Client: The target is a fimbrial biogenesis chaperone from Escherichia coli: MNVPKKVDDAYKALIFSKSENQVHVKNPTPYYITMNDVKINEKSITSIKDFMVSPFSTLIIPEKNAKTISYSTINDYGGKTPTQNIKL

The starting nanobody, numbered sequentially like the target, is: DVQLVESGGGLVQPGGSLRLSCAYSGSIGSRFFTDWYRQAPGKERELVAGIMIDSANGADSTNYADSVKGRFTISRDSAKNTVYLQMNSLKPEDTAVYYCNALIARDDSVYNYWGQGTQVTVSS

The predicted pose of the binder on its target:
């Protein structure tokens, strides 16, 4: 997987993993990545309010028994990136 | 290339302790993630603990699955190129194969490396 050179492509580099009660979102890029329209198991998330993942950091989303996550991101110009669908 | 070798697994009684080691070799860089995952028979692989190592700023960050928080501690010894998982107060549900994973971002690429695993068995 390639680390993007521009923030608009950074969403492609997010890495997802899970435990029984959590989803972990790793950002291995030097960019802030703000996720939008996040759904886990096809349901909108209410357990957290802030979906910004700092550079070289992990965001933890408390969600039980996660099987899927979908998301888009908001680029520097206010536009949305294509929705990504990830099987956990 | 980067290689990861786990060690320290074994058989232990409930309430006991084990220390897993993940030795990494090769050019890994100054910033990378090293995670421990586990997989029990018939279950999906799950994240146990992770550490983001930032040698340039001297600031590491750690995260834990809820099921191990307070019992397991992830740490590193950069002089030995090793990441550790100290497992205390072990329970039968901790029985699994434990895998070390490294995630390295450099040169416009993300490199993902896995060890071969080490068995931990918690039983009377």

Consultant: All structures and binding effects here come from computation, not measurement.

Client: Binder R31 touches target F56, and binder L103 touches target I15 and P28. Predict the consequence of R31N/L103D for target engagement.

Consultant: Probably weaker engagement. N31 still touches F56, while D103 keeps I15 and trades P28 for a salt bridge with target K26. That charge pair may not repay the cost of putting a carboxylate against nonpolar surface.

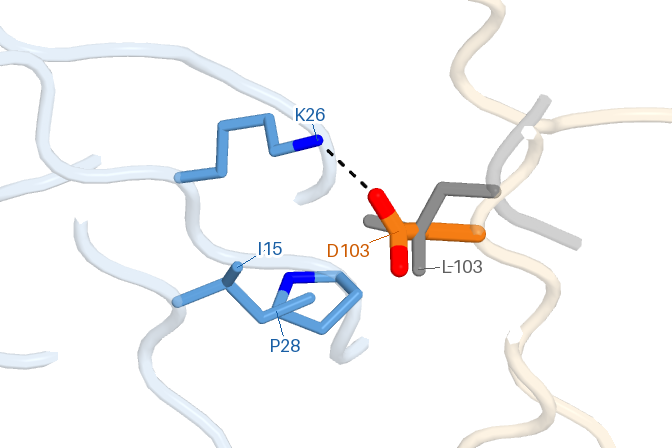
L103D beside target I15, K26 and P28, with the old side chain gray, the new one orange and target residues blue. The close-ups each come from a single predicted structure, whose polar contacts are dashed; a bond that most other predictions lack is treated as absent in the text.

Client: Binder F33 lies against target K26, N27, P28, F56 and S57, with R31 also on F56. Does R31T/F33N render the binder less effective?

Consultant: Yes, far less effective in the prediction. No reliable binding arrangement emerges. Losing a ring that spans five target residues is the likelier cause, though both positions change.

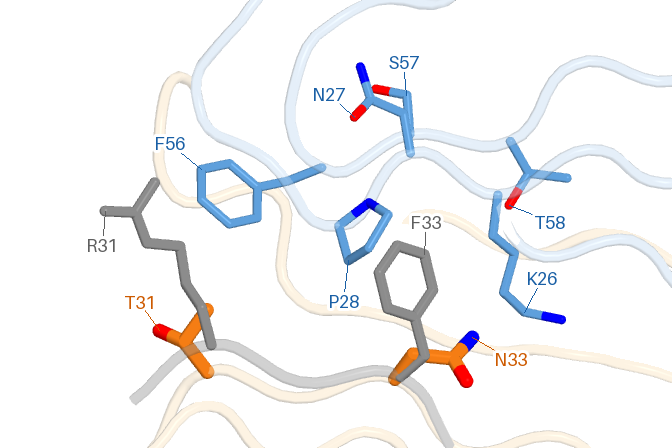
R31T/F33N overlaid on the parent's pose, near target K26, P28 and F56.

Client: Binder V110 touches target M1 and V3 and forms a backbone hydrogen bond with M1. Hypothetically, would R31G/V110F, which also alters the F56 contact, make binding worse or better?

Consultant: Much worse, as modelled, with no dependable pose. Glycine removes a contacting side chain, and phenylalanine may crowd the target's N-terminus.

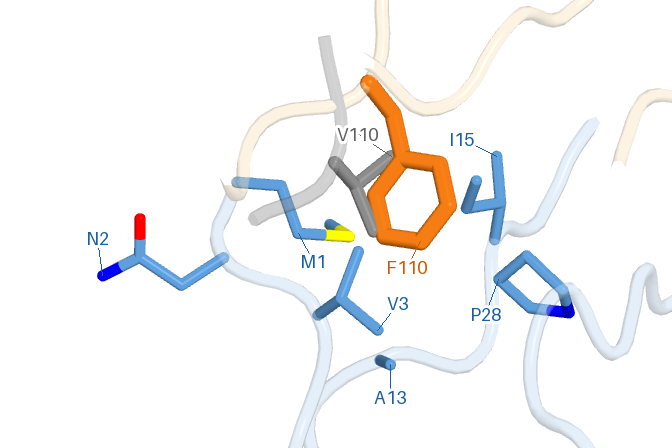
V110F near target M1, V3 and I15.

Client: F33 and L103 both touch target P28. Does F33Y/L103S make this a better binder?

Consultant: No, a worse one is predicted, and its placement is uncertain. Tyrosine keeps the ring, but serine gives up leucine's nonpolar bulk, which may be the greater loss.

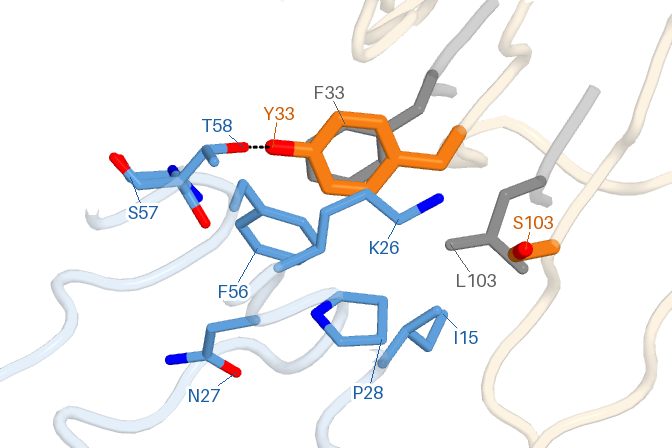
F33Y/L103S near target I15, K26, P28 and F56.

Client: Binder D35 forms a salt bridge with target K26; binder D108 touches target K5 and bonds to the V3 backbone. If the D35Y/D108Q variant were made, would it lose grip?

Consultant: Yes, its predicted grip would loosen greatly. No convincing complex forms. Tyrosine cannot balance the lysine's charge, a plausible cause that cannot be separated from D108Q.

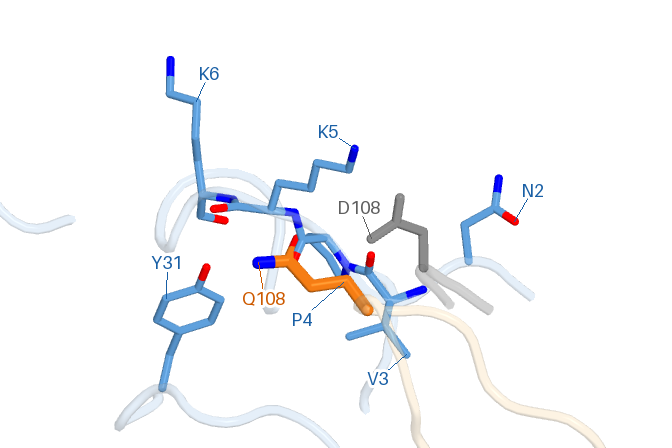
D108Q overlaid on the parent's pose, near target V3, K5 and K6.

Client: D108 and V110 hold the target's N-terminal segment. Predict the consequence of D108T/V110L for engagement.

Consultant: Probably no real change, so the parent sequence stays. T108 still touches target K5 and L110 meets target P28, but both backbone bonds disappear, as do the contacts of binder L103 with I15 and A105 with P28. This CDR3 loop seems able to settle in several ways.

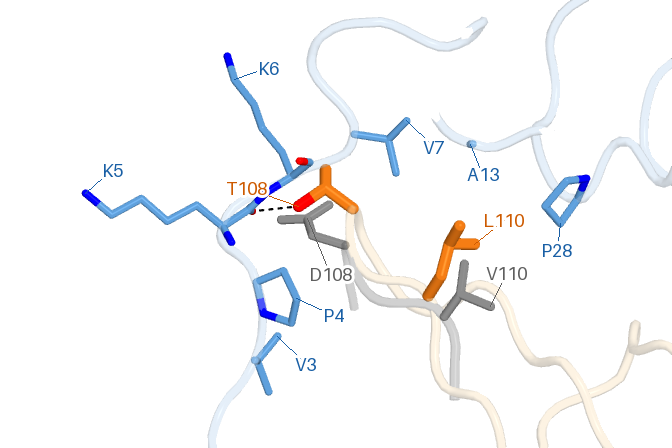
D108T/V110L near target V3, K5 and P28.

Client: D35 pairs with target K26, and V110 touches M1 and V3. Does D35E/V110F render the binder less effective?

Consultant: Yes, less effective by prediction, without a trustworthy pose. The charge survives, so the longer acid or the bulky ring may fit poorly. Both F110 variants fare badly, but neither isolates that substitution.

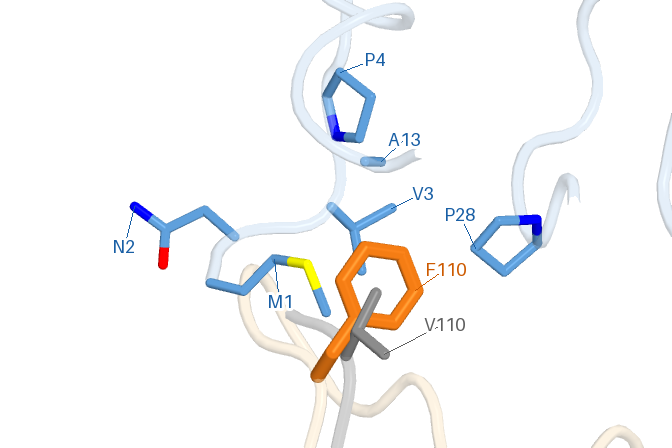
V110F near target M1, V3 and P28.

Client: Binder F32 has no lasting target contact, and A105 touches target P28. Hypothetically, would F32Y/A105Y make binding worse or better?

Consultant: Much better, as computed, and this becomes the parent sequence. Y105 reaches target V7, T29, P30 and F56, while Y32 stays unengaged. The CDR3 backbone now bonds through D108 to target V7 and through V110 to K5, and binder Y111 meets target P4. The large ring probably covers surface that alanine cannot reach, though Y32 could help indirectly.

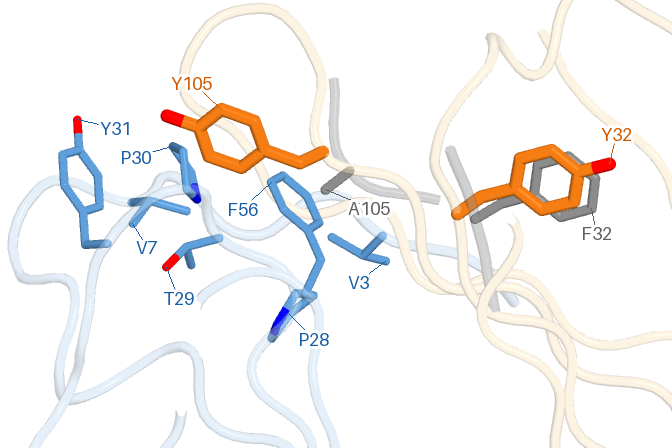
F32Y/A105Y with target V7, T29, P30 and F56.

Client: D108 now bonds to the target V7 backbone, and binder S109 only grazes target K5, K6 and V7. Does D108G/S109T make a better binder?

Consultant: No, it is predicted to be about the same, and is not kept. T109 rests against target P4 and K6. G108 preserves the V7 bond, which uses only main-chain atoms, so the acid appears dispensable.

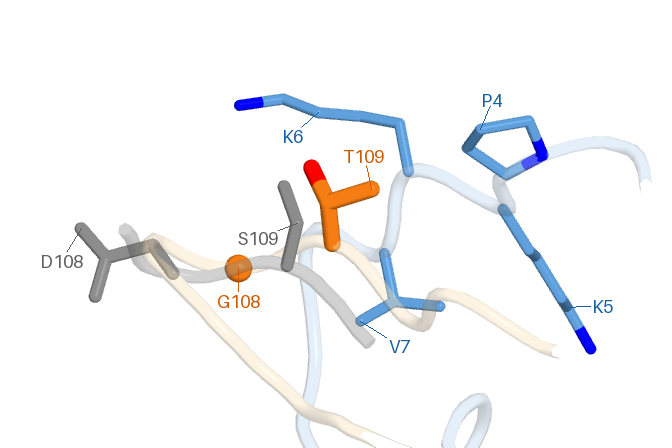
D108G/S109T near target P4, K6 and V7.

Client: L103 touches target I15 and K26, and binder Y113 touches target N2. Would an L103R/Y113E variant lose grip?

Consultant: Yes, its modelled grip would loosen sharply, leaving no credible pose. Both residues become charged, and arginine beside K26 could be repelled.

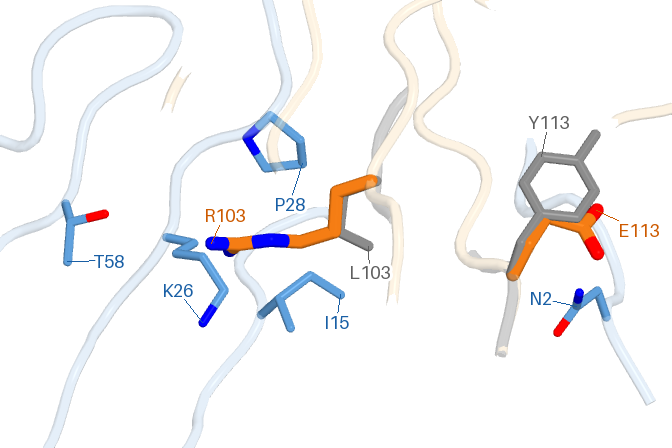
L103R/Y113E overlaid on the parent's pose, near target N2, I15 and K26.

Client: F33 covers the target patch around P28 and F56, and D35 pairs with K26. Predict the consequence of F33S/D35Y for engagement.

Consultant: Probably far weaker engagement. The binder finds no settled position, plausibly because both of these CDR1 interactions are removed at once.

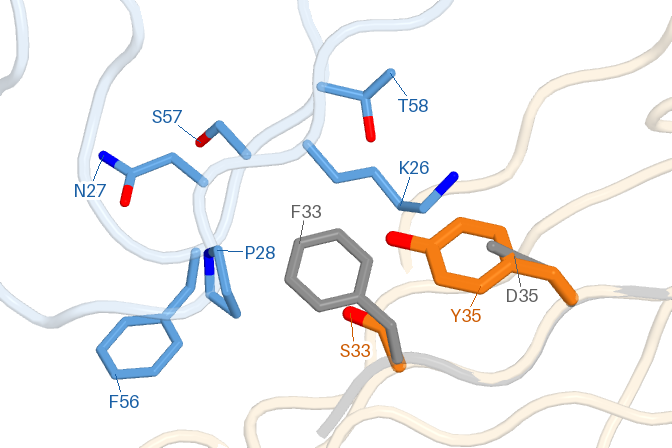
F33S/D35Y overlaid on the parent's pose, near target K26, P28 and F56.

Client: Binder N112 just brushes target N2, V3 and I15, while F33 covers that same P28 patch. Does F33Y/N112V render the binder less effective?

Consultant: Yes, the prediction is less effective. Y33 adds hydrogen bonds to the backbone of target N27, F56 and S57, and V112 touches target K5. However, CDR3 loses its backbone bonds to V7 and K5, which may outweigh those gains.

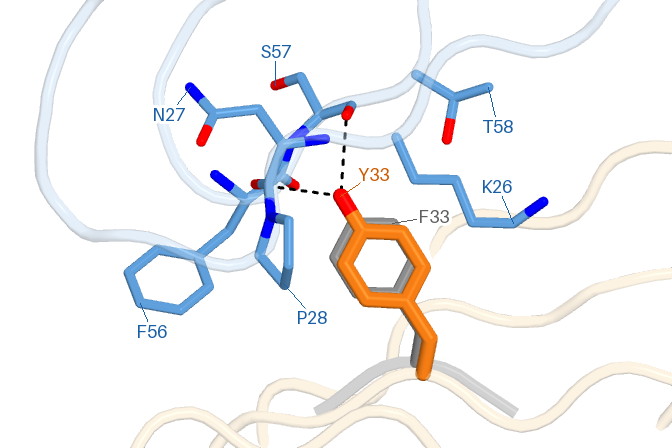
F33Y beside target N27, F56 and S57.

Client: Binder I104 has no consistent target contact, and D108 bonds to the V7 backbone. Hypothetically, would I104F/D108G make binding worse or better?

Consultant: Better, as predicted, making this the parent sequence. G108 keeps the bond and F104 only skims target P28. Binder Y37 and D66 gain hydrogen bonds to target S17 and N21, and Y105 reaches target A13, though V110 leaves P28. The substituted residues' own contacts explain little; the loop may simply sit better.

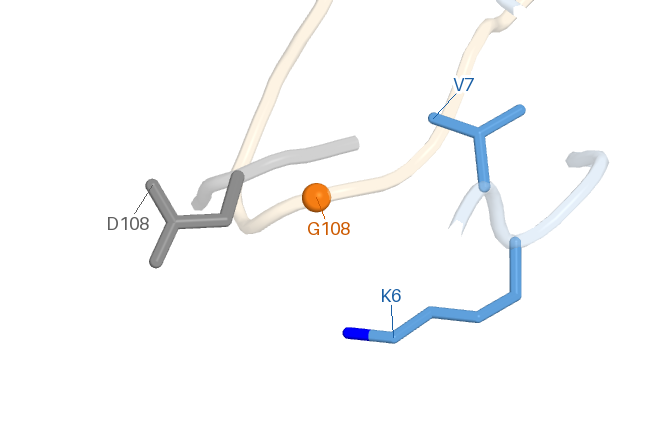
D108G near target K6 and V7.

Client: L103 touches target I15, K26 and P28, and Y113 lies along target N2, V3 and P4. Does L103A/Y113G make a better binder?

Consultant: No, a far worse one is expected. Both small residues hardly reach the target, and Y105 loses A13 and P28. A new hydrogen bond from binder N101 to K26 apparently cannot replace the lost bulk.

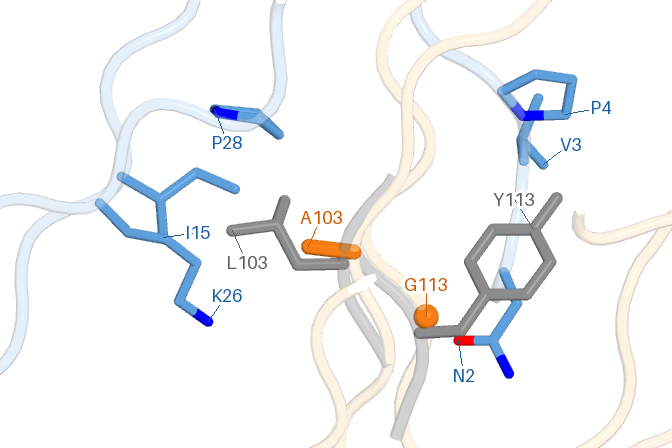
L103A/Y113G near target N2, P4, I15 and K26.

Client: Y105 touches target A13 and P28 through Y31, and G108 bonds to V7. Would a Y105F/G108L variant lose grip?

Consultant: Yes, its predicted grip would loosen. F105 exchanges A13 and P28 for target V7 and F56, L108 keeps the backbone bond, and V110 moves from I15 to P28. The missing hydroxyl or the added leucine may reposition the loop.

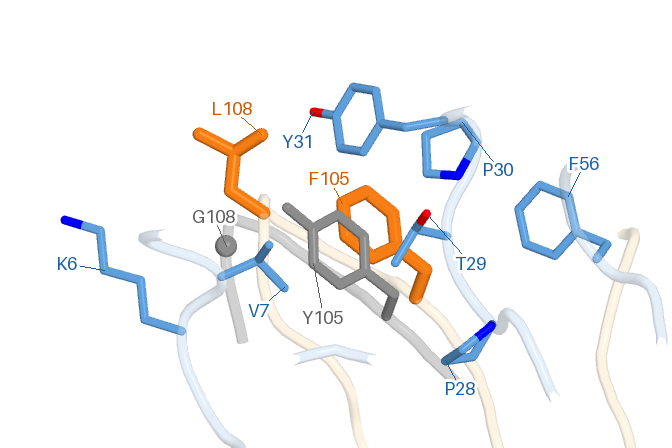
Y105F/G108L near target V7, P30, Y31 and F56.

Client: F104 skims target P28, and Y105 spans A13 and P28 through Y31. Predict the consequence of F104V/Y105G for engagement.

Consultant: Probably much weaker engagement. V104 makes no stable contact, G105 scarcely reaches P28, and the hydrogen bonds to target V7 and N21 vanish. This suggests the ring at 105 both covers the target and steadies the loop.

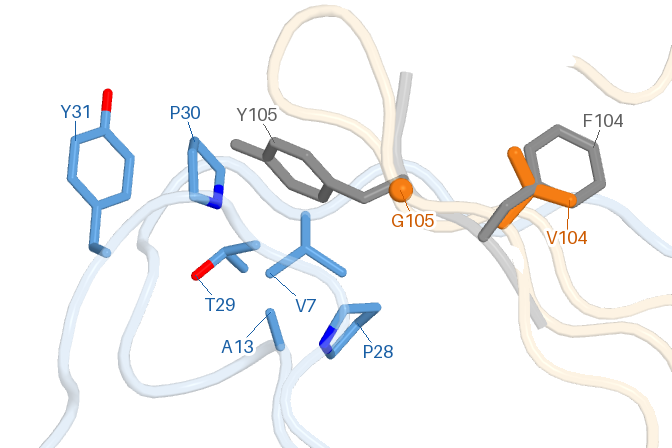
F104V/Y105G near target A13, P28, P30 and Y31.

Client: F33 lies across target P28 and F56, and D35 pairs with K26. Does F33A/D35E render the binder less effective?

Consultant: Yes, much less effective in the model. E35 keeps the salt bridge, but A33 loses touch with the target, and the hydrogen bonds to target S17 and N21 go. Charge pairing apparently cannot make up for the missing ring.

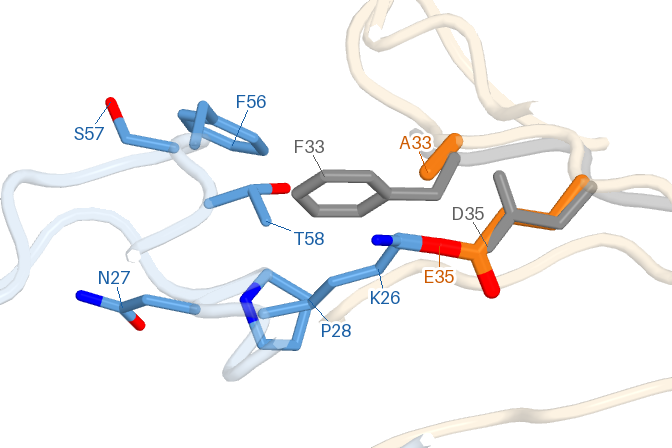
F33A/D35E near target K26, P28 and F56.

Client: F104 is at the edge of target P28, and Y105 covers the stretch through Y31. Hypothetically, would F104Y/Y105R make binding worse or better?

Consultant: Far worse, as computed, with no well-defined complex. A flexible, charged arginine probably suits this uncharged, proline-rich patch poorly, although Y104 may contribute.

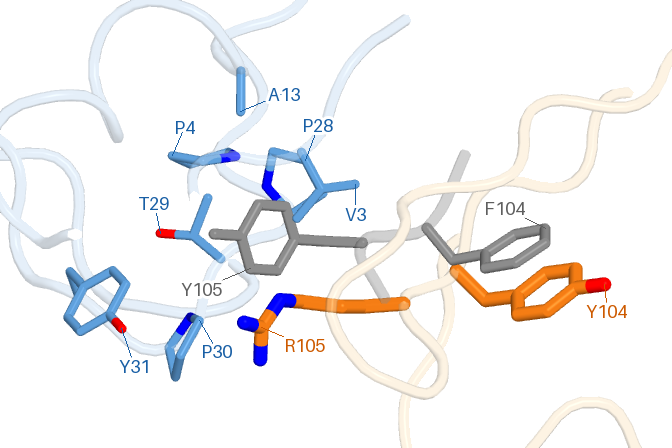
F104Y/Y105R near target A13, P28, P30 and Y31.

Client: D35 pairs with target K26, and G108 bonds to target V7. Does D35N/G108S make a better binder?

Consultant: No, a much worse one is predicted. The binder shifts: N35 touches target Y32 instead, S108 disengages, and the bonds to target S17 and N21 are lost. Asparagine is close to aspartate in size, so the missing charge is a likely cause, though serine could also disturb the loop.

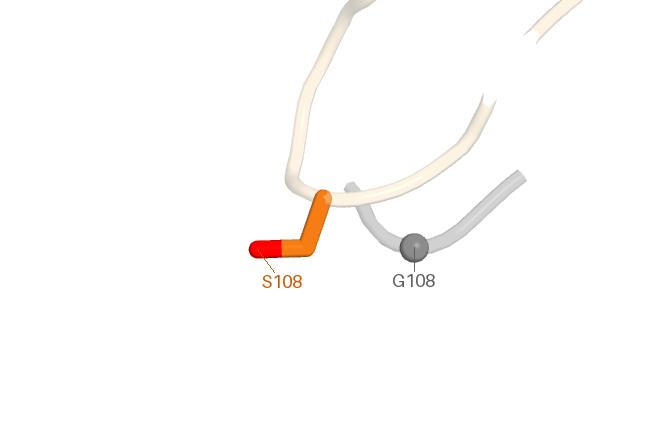
G108S with the parent overlaid on the new pose, where no target residue is close enough to be drawn.

Client: Which design is best overall?

Consultant: The one carrying F32Y/I104F/A105Y/D108G, predicted to bind far better than the start: DVQLVESGGGLVQPGGSLRLSCAYSGSIGSRYFTDWYRQAPGKERELVAGIMIDSANGADSTNYADSVKGRFTISRDSAKNTVYLQMNSLKPEDTAVYYCNALFYRDGSVYNYWGQGTQVTVSS

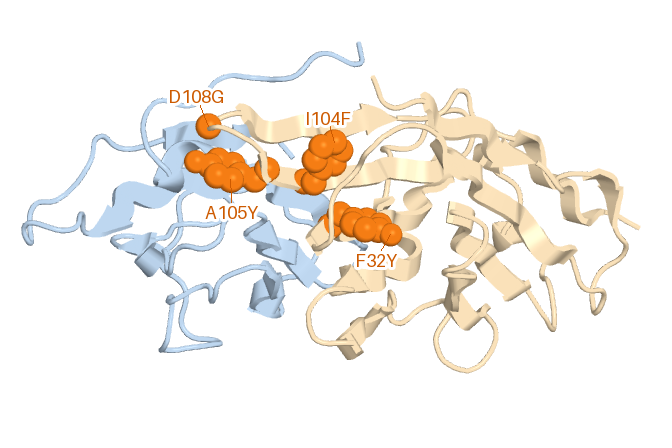
The final complex, with the target pale blue, the binder pale orange and side chains differing from the start as orange spheres.

Client: What does this target want from a binder?

Consultant: The predictions favor two aromatic anchors: phenylalanine at binder 33, against target K26 through P28, F56 and S57, and tyrosine at 105, against A13 and P28 through Y31. They also favor aspartate at 35 for target K26 and nonpolar leucine at 103 for I15 and P28.

Along the target's N-terminus, the preferred CDR3 makes backbone bonds through G108 and V110, with Y111 and Y113 touching P4. Y32 and F104 accompany the gains with little direct contact. The framework adds a salt bridge from E44 to target K18 and K67, and hydrogen bonds from Y37, L47 and D66, none tested by substitution.

The predictions argue against shrinking the anchors, removing the charge at 35, putting small or charged residues at 103, arginine at 105 or phenylalanine at 110, and gaining side-chain bonds at the expense of backbone pairing. Because the substitutions come in pairs, each single-position preference remains an inference.